User: The target is a luciferase-like domain-containing protein from Candidatus Rokubacteria bacterium.

Target sequence: MKIGFHLTPFWSPTDRGATRIIDEAIQVVAAASRMGFAWVSIGQHWISHPTVWPQPFPMLARLAPETGQMRLKTSVLLLPIVNAVETAESIATLDHITHGRLDVGVAIGYRERELEAAGLARKDRVPKLEESLALMKRLWTGEEVTFHGAYTSVTKARLGFRPFQQPHPPAWAPRGA

Starting minibinder: VSELPFYADIGGKLHLIDIDADLDVSEPELVDRSILEIRVTVPVMLFIYPGDDEDDDNAEIYPAYVDIDALRAQL

Co-folded model of the target and the binder:
Amino acid sequence: MKIGFHLTPFWSPTDRGATRIIDEAIQVVAAASRMGFAWVSIGQHWISHPTVWPQPFPMLARLAPETGQMRLKTSVLLLPIVNAVETAESIATLDHITHGRLDVGVAIGYRERELEAAGLARKDRVPKLEESLALMKRLWTGEEVTFHGAYTSVTKARLGFRPFQQPHPPAWAPRGA
Amino acid sequence: VSELPFYADIGGKLHLIDIDADLDVSEPELVDRSILEIRVTVPVMLFIYPGDDEDDDNAEIYPAYVDIDALRAQL
């Protein structure tokens, strides 16, 4: 039997104090690690008022020392609304912090306020997800990349280091992503 | 810490379950949903796979709440 869970702190009102909600989530994850749970995941939303929704990369980095052998997952990262190069760098960094326990689930997003904040047209969600994932996989090879896409351009770009996992962390659209 | 207590939504009704260090899931005990107004909880989606396969098609998936007050009482 294997047991995992997805953190869903979005129901918590902002007036309860974000630090308390985040500290309580950390306590749960640390206990789950001692019980032998297999994995924990966190999703992404922007502009979540009135709920507390910690961003996945800082939160997973904070959870890494508490989680022993547990796998740490994004379920899901809204890849079209973020910069592909920054995301590639952050995933590579987090993969080392977790010592290769990272899985990256991605999705296109659906909330209009997130799309507006990112300056992204609804029609561009799928093409940008596909382009960003392709670019990140090339950057993660550690080779020099020149890429001029519809959404992102780099010239002679090379990351300072590769991810811990080879060829990279598992990066995919989970069911319901 | 010897167990992790959950209020799980099973069939539209809230149940208390405990999961221990052997990953044994206790017999579900029906509870009144008003308990969530009294207890400090952390909301989760709980995934229970009956075998060693983490195929989501075979998972039992419940909206649940981890009882932080009960967790802290074990410390």
């Amino acid at each position: 039997m294997k047991i995992g869970f997805h953190l869903t702190p979005f129901w918590s009102p902002t007036d309860r104090g974000a630090t308390r909600i985040i500290d309580e989530a950390i306590q749960v994850v640390a206990a789950a690690s001692r019980m032998g749970f297999a994995w924990v995941s966190i999703g992404q939303h922007w502009i979540s008022h009135p709920t507390v929704w910690p961003q996945p990369f800082p939160m997973l980095a904070r959870l890494a020392p508490e989680t022993g052998q547990m796998r740490l997952k994004t379920s899901v990262l809204l890849l079209p609304i973020v910069n592909a190069v920054e995301t590639a760098e952050s995933i590579a960094t987090l993969d080392h912090i977790t010592h290769g326990r990272l899985d990256v689930g991605v999705a296109i997003g659906y909330r209009e306020r997130e799309l507006e904040a990112a300056g992204l047209a609804r029609k561009d969600r799928v093409p940008k997800l596909e382009e960003s994932l392709a670019l990140m996989k090339r950057l993660w090879t550690g080779e020099e990349v020149t890429f001029h896409g519809a959404y992102t351009s780099v010239t002679k770009a090379r990351l300072g280091f590769r991810p811990f996992q080879q060829p990279h962390p598992p990066a995919w659209a989970p069911r319901g992503a | 810490v010897s167990e992790l207590p959950f209020y799980a939504d099973i069939g539209g009704k809230l149940h208390l379950i405990d999961i221990d260090a052997d990953l044994d899931v206790s017999e579900p005990e029906l509870v009144d949903r008003s308990i969530l107004e009294i207890r400090v909880t952390v909301p989760v989606m709980l995934f229970i796979y009956p075998g060693d396969d983490e195929d989501d098609d075979n998972a039992e998936i419940y909206p649940a709440y981890v009882d932080i007050d009960a967790l802290r009482a074990q410390l």

Advisor: Every structure and effect described here is computed by a prediction model, not measured.

User: What happens with glutamine in place of the binder's Leu46 and phenylalanine in place of Tyr49?

Advisor: The modelled interface deteriorates sharply, leaving no reliable pose. Both sit on the binder's third strand, which pairs with a target strand. Leu46 grazes target Ile3, Phe5 and Phe37, an oily setting that probably suits glutamine poorly. Tyr49, against target Lys2 and Trp39, loses its hydroxyl. The starting design remains the reference.

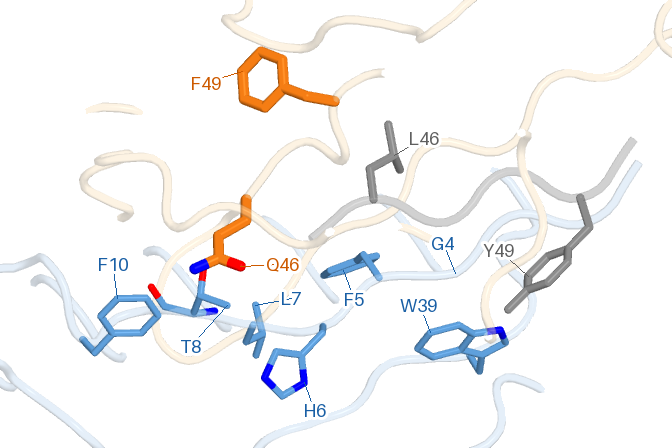
Gln46 and Phe49 laid onto the earlier pose near target Phe5 and Trp39, with old side chains gray, new ones orange and target residues blue. Here and below, any dashes link polar atoms that lie close in one sampled model; the discussion ignores those that don't recur across predictions.

User: And valine in place of Leu16, with glutamine in place of Ile38?

Advisor: This mutant is expected to help and becomes the reference. Neither position, in the second strand and first helix respectively, steadily touches the target before or after. Binder Tyr49 gains a hydrogen bond to target Trp39, so the benefit may be indirect.

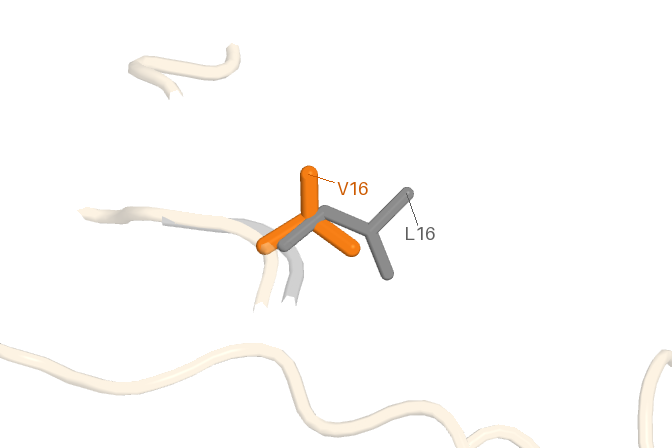
Valine in place of Leu16, with no target residue close enough to draw.

User: What about alanine in place of Asp20 and Val42, and phenylalanine in place of Met45?

Advisor: Together they are expected to hurt badly. Val42 rests against the target helix at Glu24, Ala25 and Val28; alanine, perhaps too short, touches target Trp11 instead. Phe45 keeps its backbone pairing, but its side chain moves from target Thr8 to His6. Position 20 loses a faint contact with target Met35.

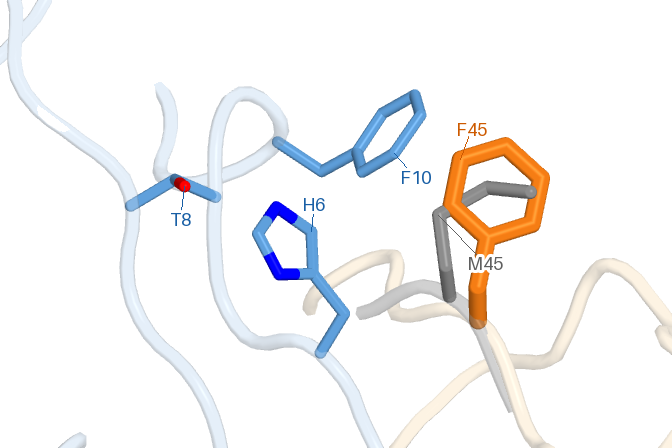
Phenylalanine in place of Met45, near target His6, Thr8 and Phe10.

User: Isoleucine in place of Leu4, lysine in place of Val42 and glutamine in place of Leu46?

Advisor: The modelled interface deteriorates greatly, and the pose shifts. Lys42 abandons the target helix, and neighbouring Pro43 loses its backbone pairing with target Thr8. Ile4, on the first strand, meets target Ala31 instead of Ala32, Met35 and Phe37, while Gln46 lies against target Ile3. A long, charged residue plausibly fits valine's niche poorly, though all three changes may contribute.

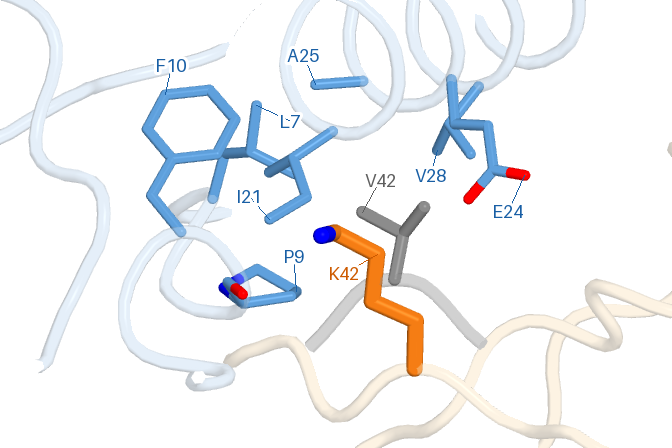
Lysine in place of Val42, with target Phe10, Glu24, Ala25 and Val28.

User: How about glutamine in place of Glu3 and lysine in place of Arg72?

Advisor: The prediction is essentially unchanged, so the reference stays. Position 3 still only brushes target Met35. On the second helix, Arg72's hydrogen bond to target Gln27 gives way to a lysine salt bridge with target Glu24, apparently an even trade.

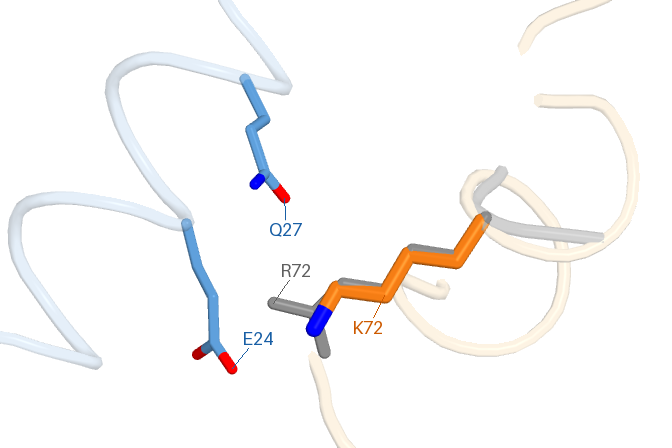
Lysine in place of Arg72, beside target Glu24 and Gln27.

User: Glutamate in place of Pro43, with histidine in place of Met45?

Advisor: This pair is expected to hurt. Both keep their backbone pairing, and His45 even adds hydrogen bonds to target Thr8. However, position 43 loses its contact with target Phe10, and proline's rigidity may matter too.

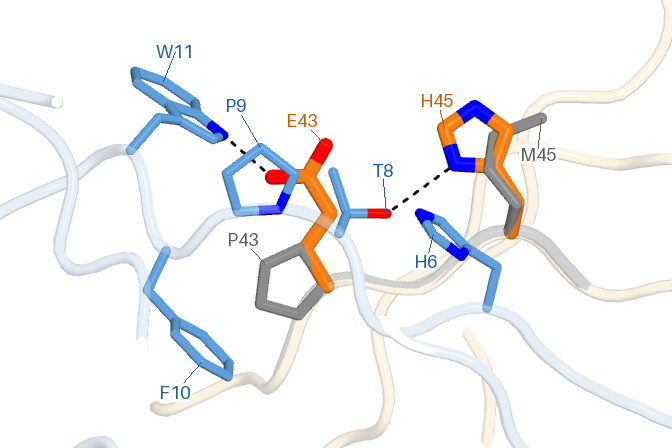
Glu43 and His45 near target His6, Thr8 and Phe10.

User: Proline in place of Glu3, valine in place of Ile19 and arginine in place of Phe47?

Advisor: The modelled interface deteriorates severely. On the second strand, the shorter Val19 keeps target Phe37 but loses Ile3. Arg47 still pairs with target Gly4 and lies on Trp39, but Tyr49's hydrogen bond to that tryptophan disappears. Pro3 leaves target Met35 and might distort the first strand.

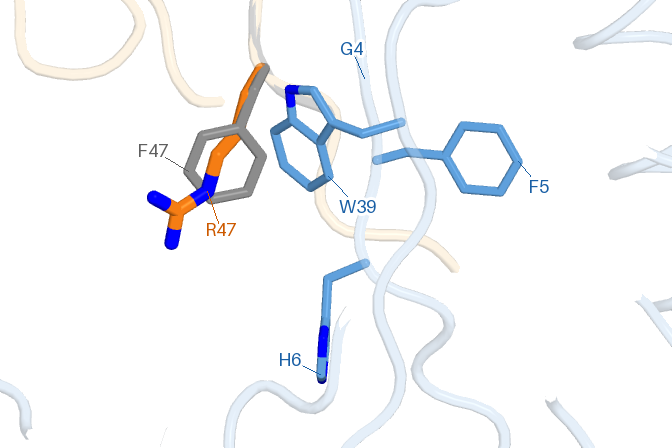
Arginine in place of Phe47, near target Gly4, His6 and Trp39.

User: Methionine in place of Ile19 and valine in place of Tyr49?

Advisor: These are expected to hurt a great deal. Val49 still touches target Lys2 and Trp39 but has no hydroxyl to bond with the latter. Met19 adds target Met35 to Ile3 and Phe37, while binder Leu23 loses target Ile3 and Gly36, suggesting a disturbed hydrophobic cluster.

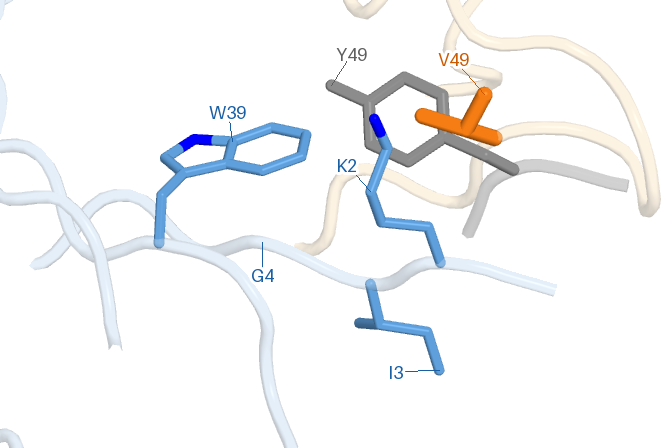
Valine in place of Tyr49, beside target Lys2 and Trp39.

User: Leucine in place of Val1, valine in place of Glu54 and arginine in place of Leu71?

Advisor: The modelled interface deteriorates. In the loop after the third strand, uncharged Val54 cannot keep glutamate's salt bridges with target Lys2 and Lys73. Arg71 gives up leucine's hydrophobic contact with target Val28 and Ala31, and Leu1 loses a light touch on that helix. Either of the first two losses could explain the result.

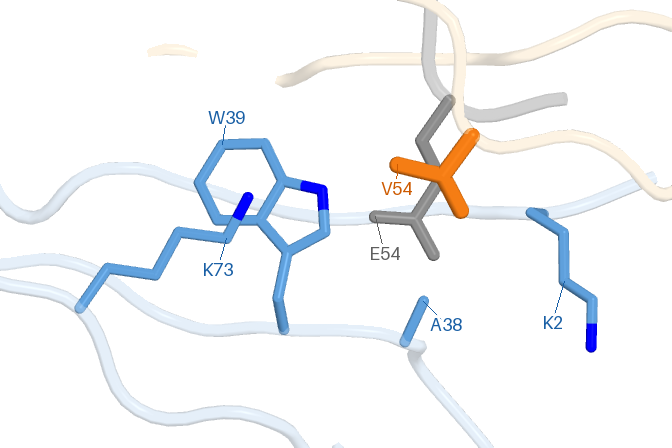
Valine in place of Glu54, near target Lys2 and Lys73.

User: Aspartate in place of Glu3, alanine in place of Phe6 and phenylalanine in place of Ile19?

Advisor: The combination is expected to hurt. Removing the first strand's Phe6 ring ends its contact with target Phe37. Phe19 retains target Ile3 and Phe37, but its bulk may displace binder Leu23, which loses Ile3 and Gly36. Asp3 still skims target Met35.

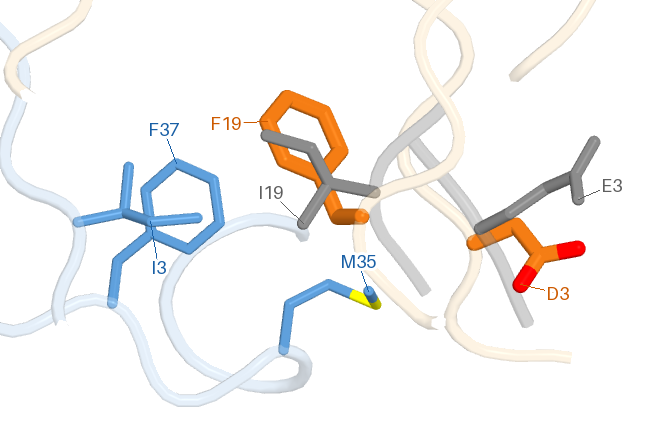
Phe19 and Asp3 with target Ile3, Met35 and Phe37.

User: Glutamate in place of Val1, methionine in place of Leu23 and arginine in place of Val40?

Advisor: Here the modelled interface deteriorates. Loop residue Val40 lies against target Arg16; arginine there forms a salt bridge with target Glu24 but approaches Arg16 and Arg20, which probably repel it. Met23 keeps leucine's contacts and adds target Met35, while Glu1 drifts off the target.

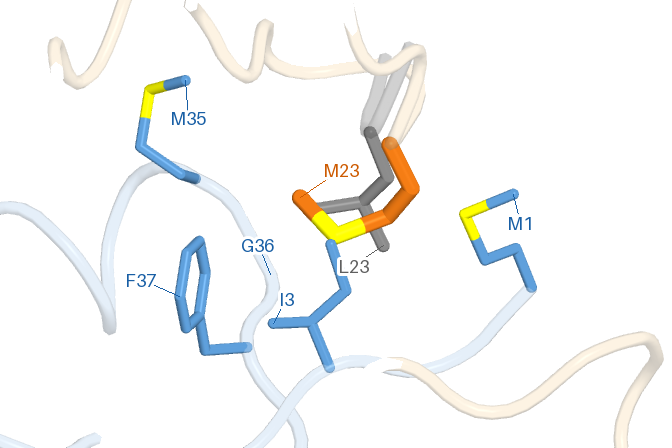
Methionine in place of Leu23, near target Ile3, Met35, Gly36 and Phe37.

User: Lysine in place of Ile19 and proline in place of Leu23?

Advisor: Expect these to hurt heavily. Pro23 loses the loop's hold on target Ile3, Gly36 and Phe37. Lys19 swaps Phe37 for Gly36 and brings a charge to a greasy patch, likely compounding the loss.

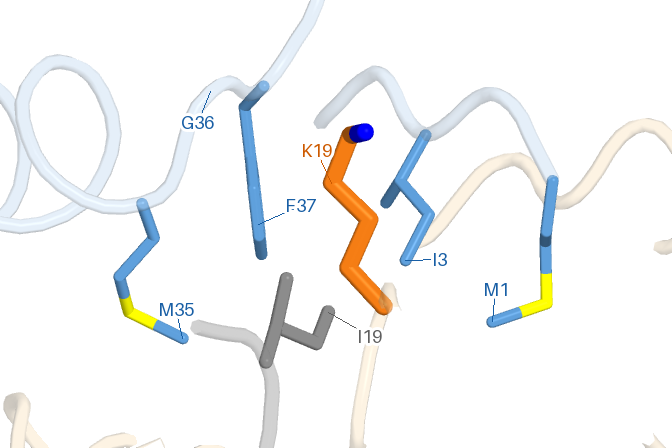
Lysine in place of Ile19 near target Ile3, Gly36 and Phe37, with the old binder laid onto the new pose.

User: Lysine in place of Val40, glutamate in place of Ile48 and valine in place of Pro50?

Advisor: The modelled interface deteriorates drastically. Lys40 sits near the like charge of target Arg20. Glu48 still touches target Met1, though its charge probably suits methionine poorly, and Val50 loses proline's slight contact there. Nearby, binder Tyr49 and Asp52 lose hydrogen bonds to target Trp39 and Lys2, respectively.

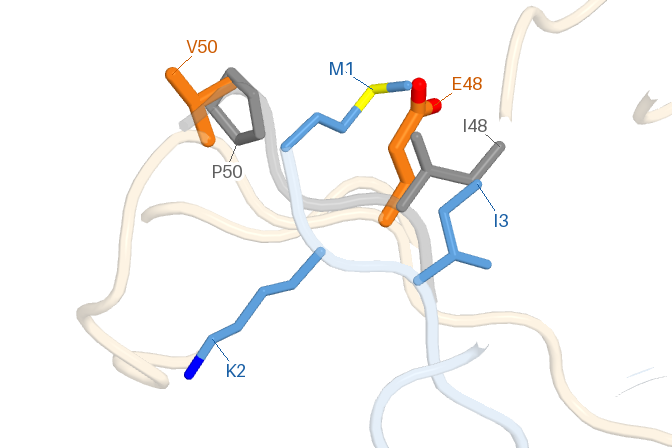
Glu48 and Val50 beside target Met1, Lys2 and Ile3.

User: Leucine in place of Ala21, isoleucine in place of Leu23 and histidine in place of Phe47?

Advisor: They make little predicted difference, and the reference stands. Leu21 firms up a loop contact with target Met35. Ile23 keeps leucine's partners, adding target Met1 and a backbone hydrogen bond to Met35. His47 lies on target Trp39 as phenylalanine does. The extra contacts bring no net gain, though the changes could offset one another.

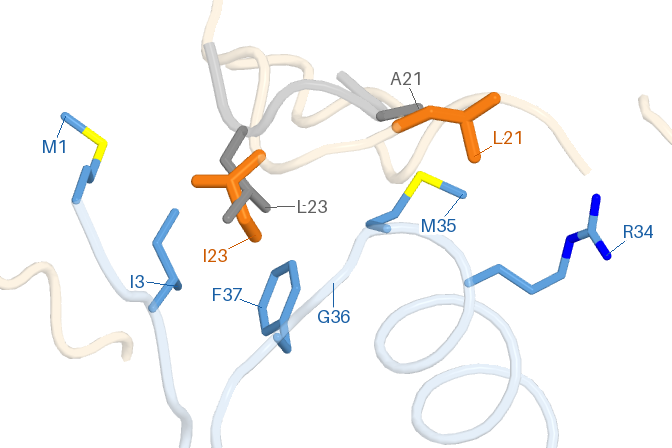
Ile23 and Leu21 near target Ile3, Met35 and Phe37.

User: Threonine in place of Val40, aspartate in place of Pro63 and valine in place of Ile68?

Advisor: The modelled interface improves, making this mutant the reference. Position 40 moves from target Arg16 to Glu24, where a small polar residue plausibly fits well. Val68, on the second helix, keeps its contact with that glutamate, and position 63 remains off the interface. Binder Val1 now rests on target Ala31 and Met35, and Leu71 gains target Gln27. No single change can be credited.

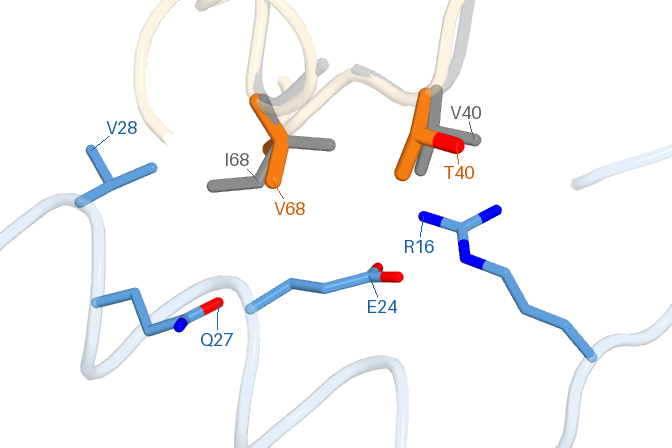
Val68 and Thr40 near target Arg16, Glu24, Gln27 and Val28.

User: Tyrosine in place of Glu54 and glutamate in place of Val66?

Advisor: These are expected to hurt so much that no dependable pose emerges. Tyrosine cannot reproduce Glu54's salt bridge with target Lys2. Glutamate puts a charge where the fourth strand's Val66 meets hydrophobic target Val28. Either could be responsible.

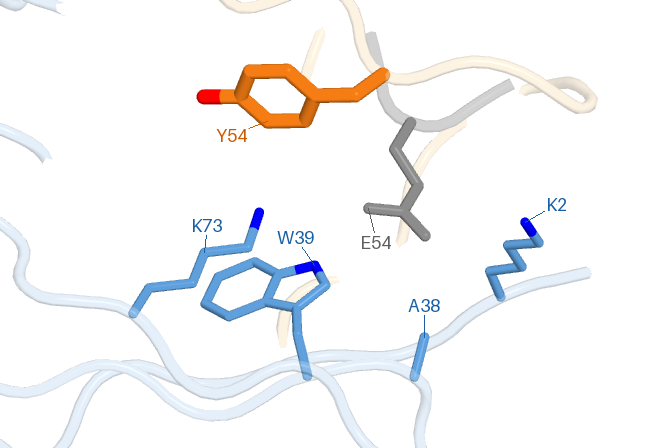
Tyrosine in place of Glu54, laid onto the earlier pose near target Lys2 and Lys73.

User: Which design is best overall?

Advisor: The reference carrying Val16, Gln38, Thr40, Asp63 and Val68. Its modelled interface is confident and improves greatly on the start.

Its sequence: VSELPFYADIGGKLHVIDIDADLDVSEPELVDRSILEQRTTVPVMLFIYPGDDEDDDNAEIYDAYVDVDALRAQL

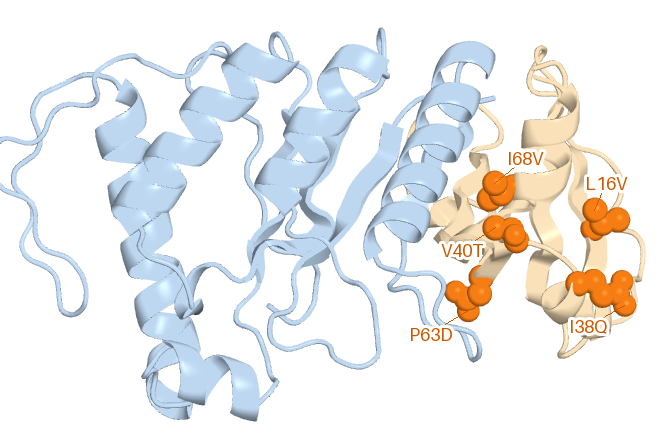
The final complex, with the target pale blue, the binder pale orange and side chains that differ from the start as orange spheres.

User: What does this target want from a binder?

Advisor: The predictions favor a strand whose backbone, at binder positions 43, 45, 47 and 49, pairs with target Thr8, His6, Gly4 and Lys2. Along it, they favor proline at 43, hydrophobic residues at 46 and 48, a ring at 47 and tyrosine at 49 for target Trp39.

They also favor hydrophobic binder residues on two patches: Leu4, Phe6, Ile19 and leucine or isoleucine at 23 around target Ile3, Met35 and Phe37, and Val42, Val66 and Leu71 around target Val28. At the edges, an acidic residue at 54 suits target Lys2, and a small uncharged one suits position 40.

They disfavor charging or shrinking those hydrophobic residues, and placing positive charge at 40 near the target's arginines. Since every mutant combines changes, these individual preferences remain inferences.